# Antibody Fv substitutions against a cold-shock protein

The target is a cold-shock protein from Pseudomonadota: MHTRVCVARGSRGRTHRIQHEVIKDMQYGTVKWFNDAKGFGFISPEDGSADVFVHFSAINAKGFRSLQEGQRVSYQLTQGPKGAQASEVTIAAEA

The starting Fv, numbered sequentially along each chain: VH: QVQLVQSGAEVKKPGASVKVSCKASGYTFTDYGISWVRQAPGQGLEWMGVIYPGGDTEYAQKLQGRVTMTTDTSTSTAYMELRSLRSDDTAVYYCARFDRSIFDVWGQGTTVTVSS VL: DIQMTQSPSSLSASVGDRVTITCRASEDIYIILSWYQQKPGKAPKLLIYAADTLQTGVPSRFSGSGSGTDFTLTISSLQPEDFATYYCQQVWTSFTFGQGTKLEIK

Predicted structure:
Amino acid sequence: MHTRVCVARGSRGRTHRIQHEVIKDMQYGTVKWFNDAKGFGFISPEDGSADVFVHFSAINAKGFRSLQEGQRVSYQLTQGPKGAQASEVTIAAEA
Amino acid sequence: QVQLVQSGAEVKKPGASVKVSCKASGYTFTDYGISWVRQAPGQGLEWMGVIYPGGDTEYAQKLQGRVTMTTDTSTSTAYMELRSLRSDDTAVYYCARFDRSIFDVWGQGTTVTVSS
Amino acid sequence: DIQMTQSPSSLSASVGDRVTITCRASEDIYIILSWYQQKPGKAPKLLIYAADTLQTGVPSRFSGSGSGTDFTLTISSLQPEDFATYYCQQVWTSFTFGQGTKLEIK
């Protein structure tokens, strides 16, 4: 998969490039469920595609890495031999 | 320095019960679960059950009805009680810290011998 | 319960060899698979969790791969201290272990 490309504009009143590598194609979804004790759960993608597995180690969060049912998240899809998994999972602001 | 220290060896007769303790130190006990695993002589590892943070339990199907796992948060100690002992319960019993699908720290093991 | 089958049950290898041990789950466990090393008379030691994540302090010659039902532990260059029995464990539900693989060093 994928090198992240981060495009930011650094001039006044414009987007600027920060030292980020890449902003990859981000997917959005809603946490369907997440079991804090076991450290995993599923995301329901906003595009209606099949639920995506998420492990707590893939969560970008300070402190305890956890999600709650109903949270909107952004994530990258990683394709494994047996299906899609979420990586770089971040709690997203509401639209 | 995270450490799990188990109680000493036990010799029991068939039909008795055994209660093994697992004293935790070096971490916030209530943030983690404790799982129990046993190993009969010359055999592989057998998962027995887990007590999660907050006290919910899940037991191996084979042991359902004979095992109880508890904790005492005031002493940072987990317990595993196995009832109606049989000779094939002879094993080394381990406790392990459970962190969201990870068994990262193990106790030294407790030998339980069940014989007539 | 999810059945975990390791292969091979035992093997002998020389120092410096690349060793591969496989583990198959009877149903999908995603990546919730751990590998352990156990030496005689000792508690198991966690090597790898979440299929491919190396536990802190474990030598980089150990690696894991796989997802779903088929998983592999690899030791890239066998050392004398790697003589042990290796277990896989699914930690999805009912946390069953594989039967173990005994690795003997020639």

All structures and changes in binding described here are computed, not measured.

## The light chain and the target's strands

Relative to the starting design, the light-chain Asp28Glu/Thr53Ile mutant is predicted to bind better. Position 28 makes no steady contact either way, while Ile53 in CDR-L2 just reaches target Ser57, which the threonine does not. So faint a contact hardly explains the gain, and neither substitution can take sole credit. This mutant becomes the template.

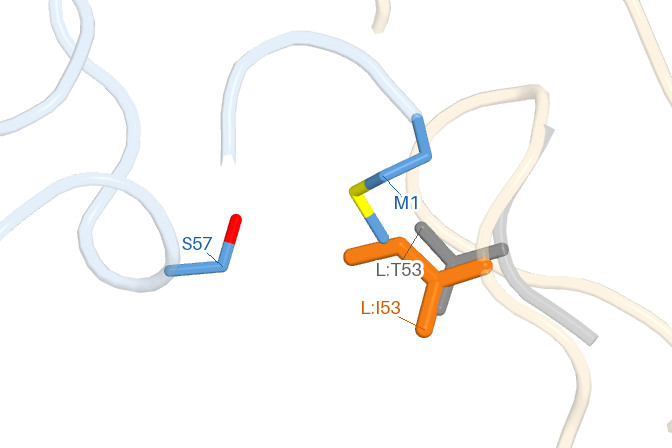
Light-chain Thr53Ile near target Met1 and Ser57, with the old side chain gray, the new one orange and target residues blue. Dashes in these pictures mark polar contacts in a single prediction; the text goes by what most predictions agree on, which may be fewer bonds.

With heavy-chain Tyr52Phe and light-chain Tyr30Leu, the hold on the target is predicted to loosen greatly. In CDR-H2, Phe52 keeps target Ala37 but loses Lys38. In CDR-L1, Leu30 still meets target Phe42 and Phe53, but light-chain Trp92 loses both. New contacts from light-chain Tyr49 to target His55 and light-chain Phe95 to target Lys38 apparently cannot compensate. The template stays.

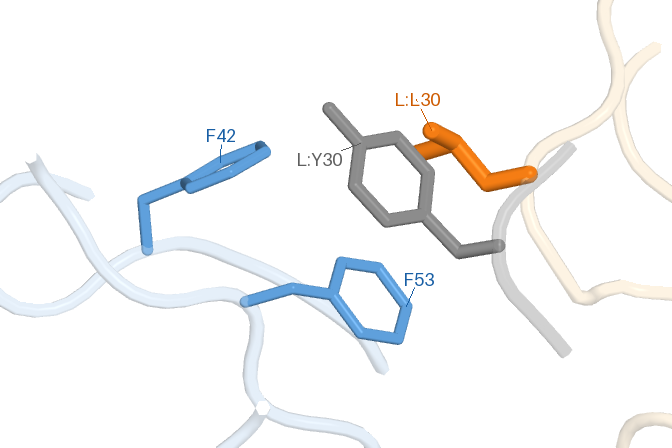
Light-chain Tyr30Leu beside target Phe42 and Phe53.

The mutant combining heavy-chain Tyr52Asn/Phe98Ile with light-chain Tyr30Arg/Ile53Arg is dropped, with far weaker predicted binding. It cannot be placed reliably on the target. Both tyrosines that pack in the template are gone, and a charge at position 30 plausibly suits the target's phenylalanines poorly, but the causes cannot be separated.

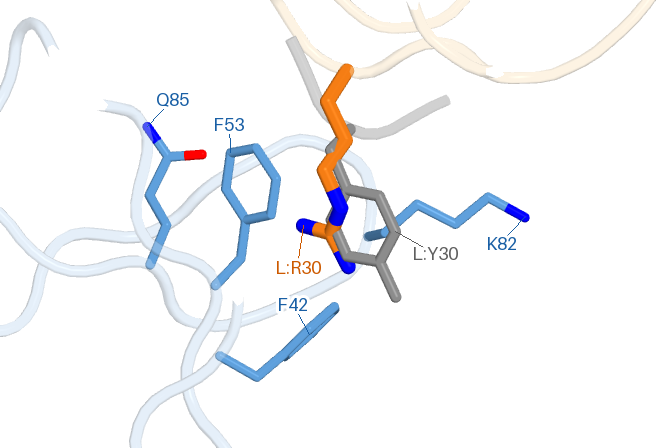
Light-chain Tyr30Arg with target Phe42, Phe53, Lys82 and Gln85.

## The target's Lys38 loop and neighboring aromatics

Compared with the template, heavy-chain Glu58Gly/Arg100Glu is expected to bind far worse and is set aside. Glu58 forms a salt bridge with target Lys38, and Arg100 in CDR-H3 lies against target Lys38, Gly39, Phe56 and Phe64. The mutant has no dependable model, but it removes that acid and replaces a long cation, well suited to aromatic faces, with a shorter anion.

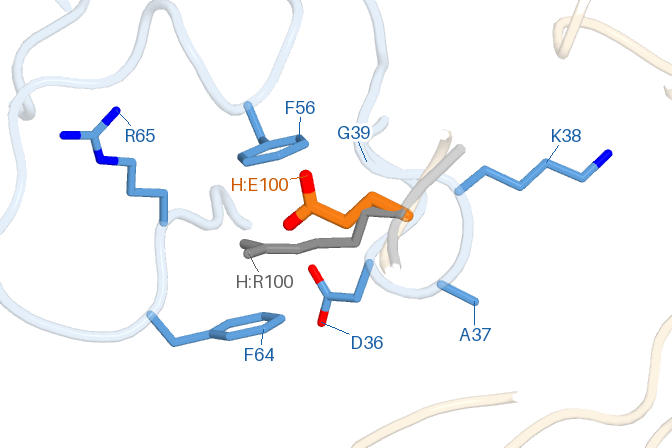
Heavy-chain Arg100Glu laid onto the template's pose, among target Lys38, Gly39, Phe56 and Phe64.

With light-chain Trp92Tyr in CDR-L3, the grip is expected to stay about the same. Tryptophan spans target Phe40, Phe42 and Phe53, whereas the smaller tyrosine keeps only Phe40. That suggests an aromatic against Phe40 is enough here. The template retains Trp92.

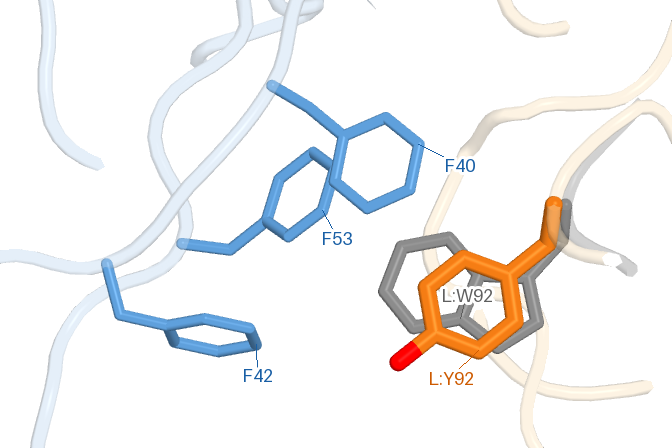
Light-chain Trp92Tyr against target Phe40, Phe42 and Phe53.

The heavy-chain Phe98Thr/Ser101Pro and light-chain Glu28Ser/Ile31Tyr mutant is discarded, its predicted binding much weaker. Tyr31 keeps target Phe53, trades His55 for Lys82 and Gln85, and hydrogen-bonds to Gln85. Pro101 loses the serine's hydrogen bond to the target Lys38 backbone, while Thr98 and Ser28 make no steady contact.

The pose also shifts. Heavy-chain Tyr52 and Arg100 leave target Lys38, and heavy-chain Ile102 leaves target Phe56. These losses seem to outweigh new hydrogen bonds from Arg100 to the target Asp36 backbone and from the light-chain Ala50 backbone to target Lys82.

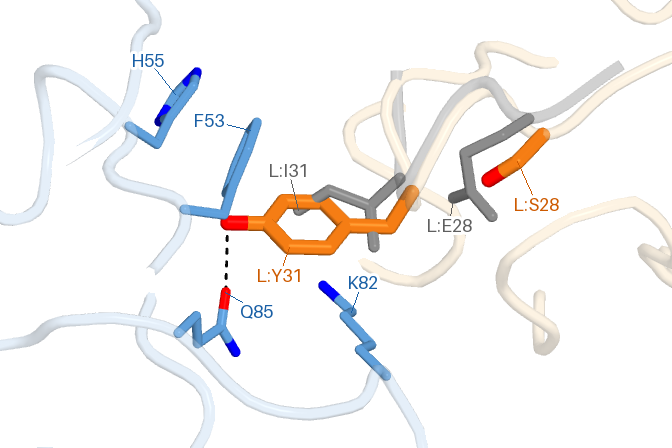
Light-chain Ile31Tyr/Glu28Ser with target Phe53, His55, Lys82 and Gln85, the old binder laid onto the new pose.

Against the template, heavy-chain Tyr52Met/Arg100Phe/Ile102Thr with light-chain Ile32Trp is predicted to bind far worse, and it goes no further. No convincing complex emerges. Every replaced residue packs on the target in the template, including Ile102 on Phe56 and Ile32 on Phe40 and Phe53. Tryptophan may crowd those rings, but too much changes to say.

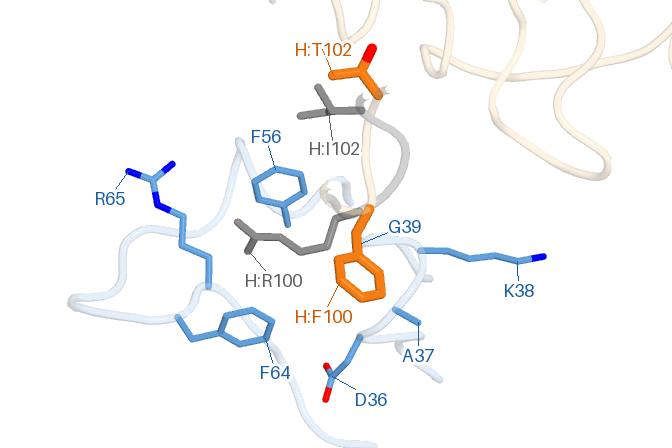
Heavy-chain Arg100Phe/Ile102Thr laid onto the template's pose, near target Lys38, Phe56 and Phe64.

When heavy-chain Glu58Gln/Ser101Asp accompanies light-chain Asp52Glu/Ile53Asp, the predicted hold loosens sharply, so the template stands. The pose is again uncertain. Gln58 cannot form a salt bridge, and Asp101 lacks the hydroxyl that bonds to the target Lys38 backbone. Either might matter more than the light-chain positions, which make little or no contact in the template.

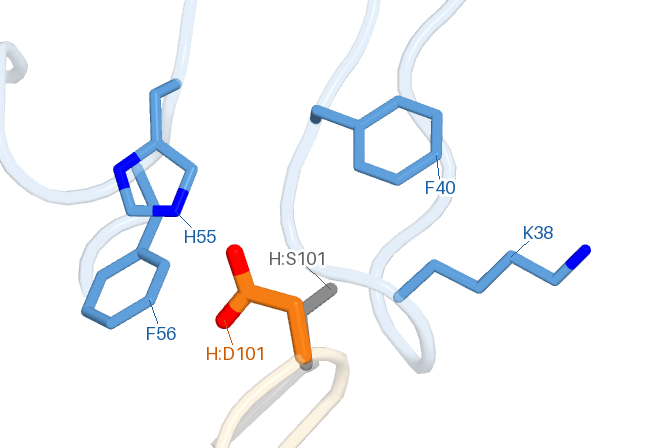
Heavy-chain Ser101Asp laid onto the template's pose, with target Lys38, Phe40, His55 and Phe56.

## CDR-H3 and the adjoining light-chain loops

The heavy-chain Phe98Tyr mutant is kept as the new template, with better predicted binding. Phenylalanine only grazes target Ala37, whereas tyrosine hydrogen-bonds to its backbone. The hydroxyl is the only chemical difference, and it plausibly helps in this pose by giving the exposed loop backbone a partner. Light-chain Ile31 also picks up target Arg4.

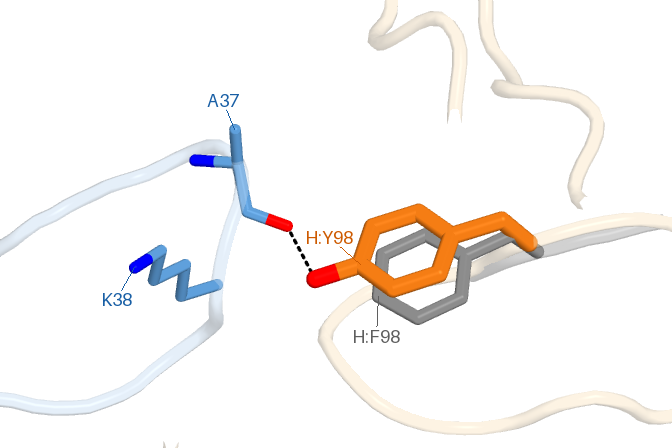
Heavy-chain Phe98Tyr beside target Ala37 and Lys38.

Relative to this template, heavy-chain Tyr98Phe/Arg100Phe is predicted to bind worse and is not retained. Phe98 packs on target Ala37 without the hydrogen bond. Phe100 keeps target Gly39 and Phe56, adds Asp36 and a backbone hydrogen bond to Ala37, but loses Lys38 and Phe64. Heavy-chain Ser101 and light-chain Trp92 and Phe95 gain contacts with target Lys38. Since the mutant also reverses the favorable Phe98Tyr substitution, Phe100 need not be the cause.

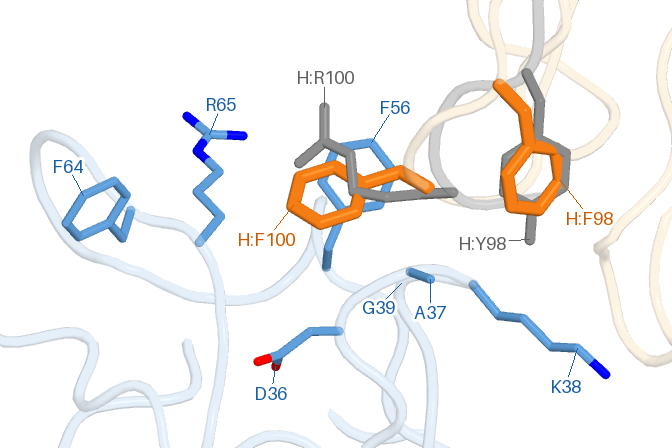
Heavy-chain Arg100Phe/Tyr98Phe with target Asp36, Ala37, Lys38, Gly39, Phe56 and Phe64.

With light-chain Ile32Leu/Val91Leu, the computed hold is essentially unchanged, as is the template. Leu32 covers target Phe40 and Phe53 as isoleucine does, and position 91 still only brushes Phe40. Heavy-chain Tyr98 loses its hydrogen bond, light-chain Trp92 loses target Phe53 and light-chain Ile31 loses target Arg4, so none of these contacts seems indispensable.

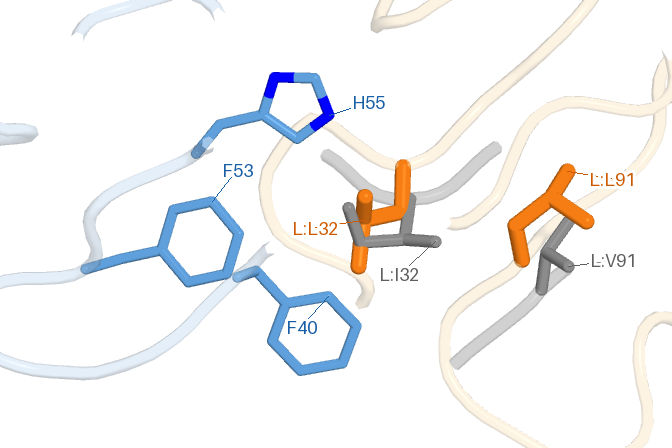
Light-chain Ile32Leu/Val91Leu near target Phe40, Phe53 and His55.

The heavy-chain Ser101Pro mutant is dropped, as it is predicted to bind worse. Proline gives up the hydrogen bond to the target Lys38 backbone and packs on target Phe56, which heavy-chain Ile102 vacates. Heavy-chain Arg100 gains target Ala37 and hydrogen bonds to the Asp36 and Arg65 backbones, evidently not enough. The cost probably comes from the lost hydrogen bond or from proline's constraint on the loop.

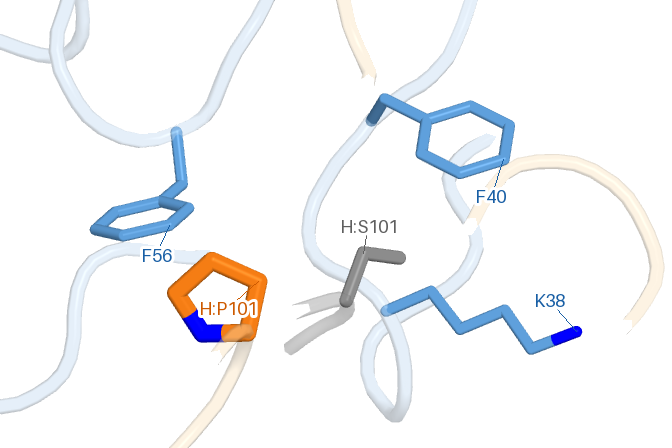
Heavy-chain Ser101Pro with target Lys38, Phe40 and Phe56.

## The rim and the target's short helix

Compared with the template, heavy-chain Asp31Ser/Thr57Lys with light-chain Ile32Leu/Ile53Leu is expected to bind better and takes its place. Neither heavy-chain position makes steady contact before or after. Leu32 keeps target Phe40 and Phe53, and Leu53 skims target Ser57 as before. Light-chain Ile31 loses target Arg4, and light-chain Trp92 loses target Phe53. The contacts do not explain the gain, which belongs to the set as a whole.

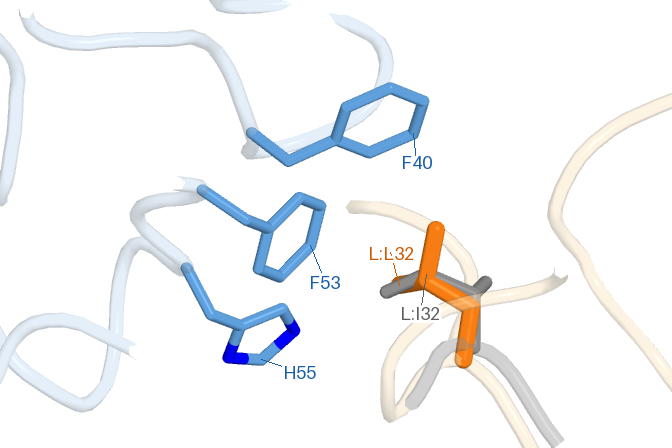
Light-chain Ile32Leu against target Phe40, Phe53 and His55.

With light-chain Tyr30Ala/Leu53Thr, the grip is expected to loosen, and the template stays. Ala30 keeps target Phe53 but no longer reaches Phe42, and Thr53 loses the slight contact with target Ser57. Light-chain Trp92 regains target Phe53. The missing ring is a plausible cause, although position 53 may contribute.

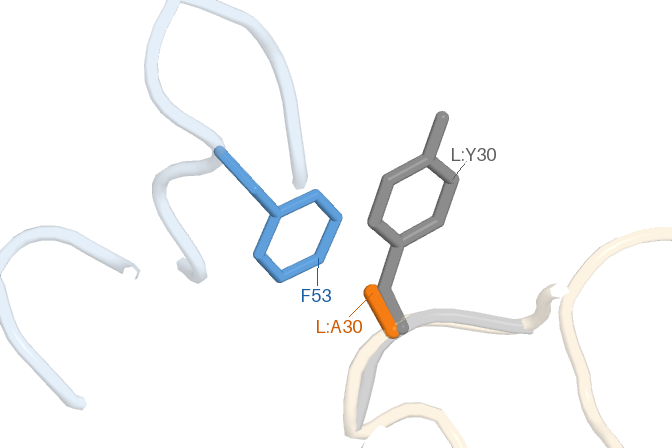
Light-chain Tyr30Ala beside target Phe53, the old binder laid onto the new pose.

The light-chain Ala50Lys/Asp52Ser mutant is set aside, with weaker predicted binding. Alanine only grazes target His55, whereas Lys50 packs on it and hydrogen-bonds to target Ser57. Position 52 makes no steady contact either way. Light-chain Ile31 loses His55, so the lysine may displace useful packing, and added positive charge near target Lys82 may be unwelcome.

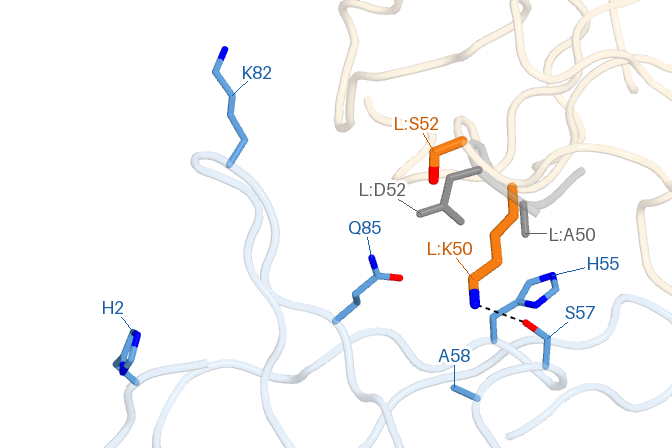
Light-chain Ala50Lys/Asp52Ser with target His55, Ser57, Lys82 and Gln85.

Relative to the template, heavy-chain Tyr98Val/Ile102Val is predicted to bind about the same and is not carried forward. Neither valine makes steady contact, so the hydrogen bond to target Ala37 and the Ile102 packing on target Phe56 disappear. The pose shifts, and heavy-chain Arg100 leaves target Lys38. Heavy-chain Glu58 regains its salt bridge to that lysine, absent in the current template, which may offset the losses.

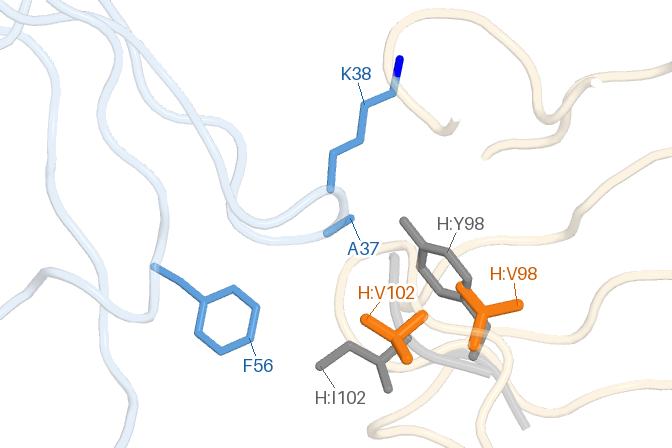
Heavy-chain Tyr98Val/Ile102Val with target Ala37, Lys38 and Phe56.

## The complex as a whole

The best design carries heavy-chain Asp31Ser/Thr57Lys/Phe98Tyr and light-chain Asp28Glu/Ile32Leu/Thr53Leu. It is predicted to bind far better than the starting Fv, and its interface is modelled with moderate confidence.

Its sequence is: VH: QVQLVQSGAEVKKPGASVKVSCKASGYTFTSYGISWVRQAPGQGLEWMGVIYPGGDKEYAQKLQGRVTMTTDTSTSTAYMELRSLRSDDTAVYYCARYDRSIFDVWGQGTTVTVSS VL: DIQMTQSPSSLSASVGDRVTITCRASEEIYILLSWYQQKPGKAPKLLIYAADLLQTGVPSRFSGSGSGTDFTLTISSLQPEDFATYYCQQVWTSFTFGQGTKLEIK

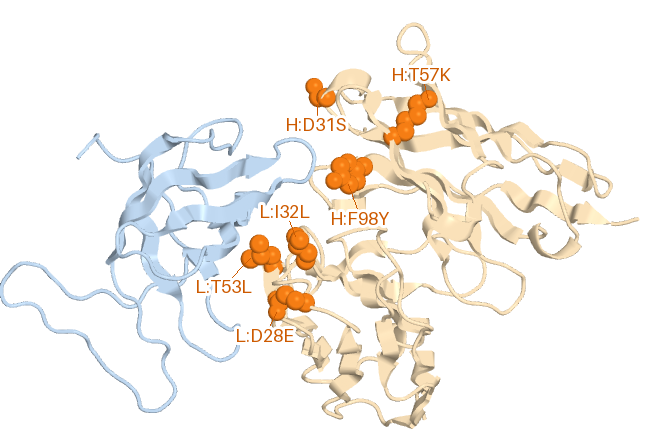
The final complex, with the target pale blue, the binder pale orange and side chains that differ from the start as orange spheres.

Over the target's Phe40, Phe42, Phe53 and His55, the predictions favor a hydrophobic light-chain surface: tyrosine at 30, isoleucine at 31, leucine or isoleucine at 32, and tryptophan or tyrosine at 92. Near target Ser57, they lean toward leucine or isoleucine at light-chain 53 and a small residue at 50.

Along the target's Ala37–Gly39 loop, they favor heavy-chain Tyr52 for packing and Tyr98 and Ser101 for backbone hydrogen bonds. Heavy-chain Arg100 extends to target Phe56 and Phe64, with Ile102 also on Phe56. Tyr98 and Ile102 can be replaced together at little predicted cost when the pose adjusts.

The predictions argue against proline at heavy-chain 101. Mutants replacing heavy-chain Tyr52, Glu58 or Arg100, or light-chain Tyr30, also fare worse, though always with other substitutions present. Extra contacts alone are a poor guide, since several mutants gain hydrogen bonds while losing existing packing and are predicted to bind less well.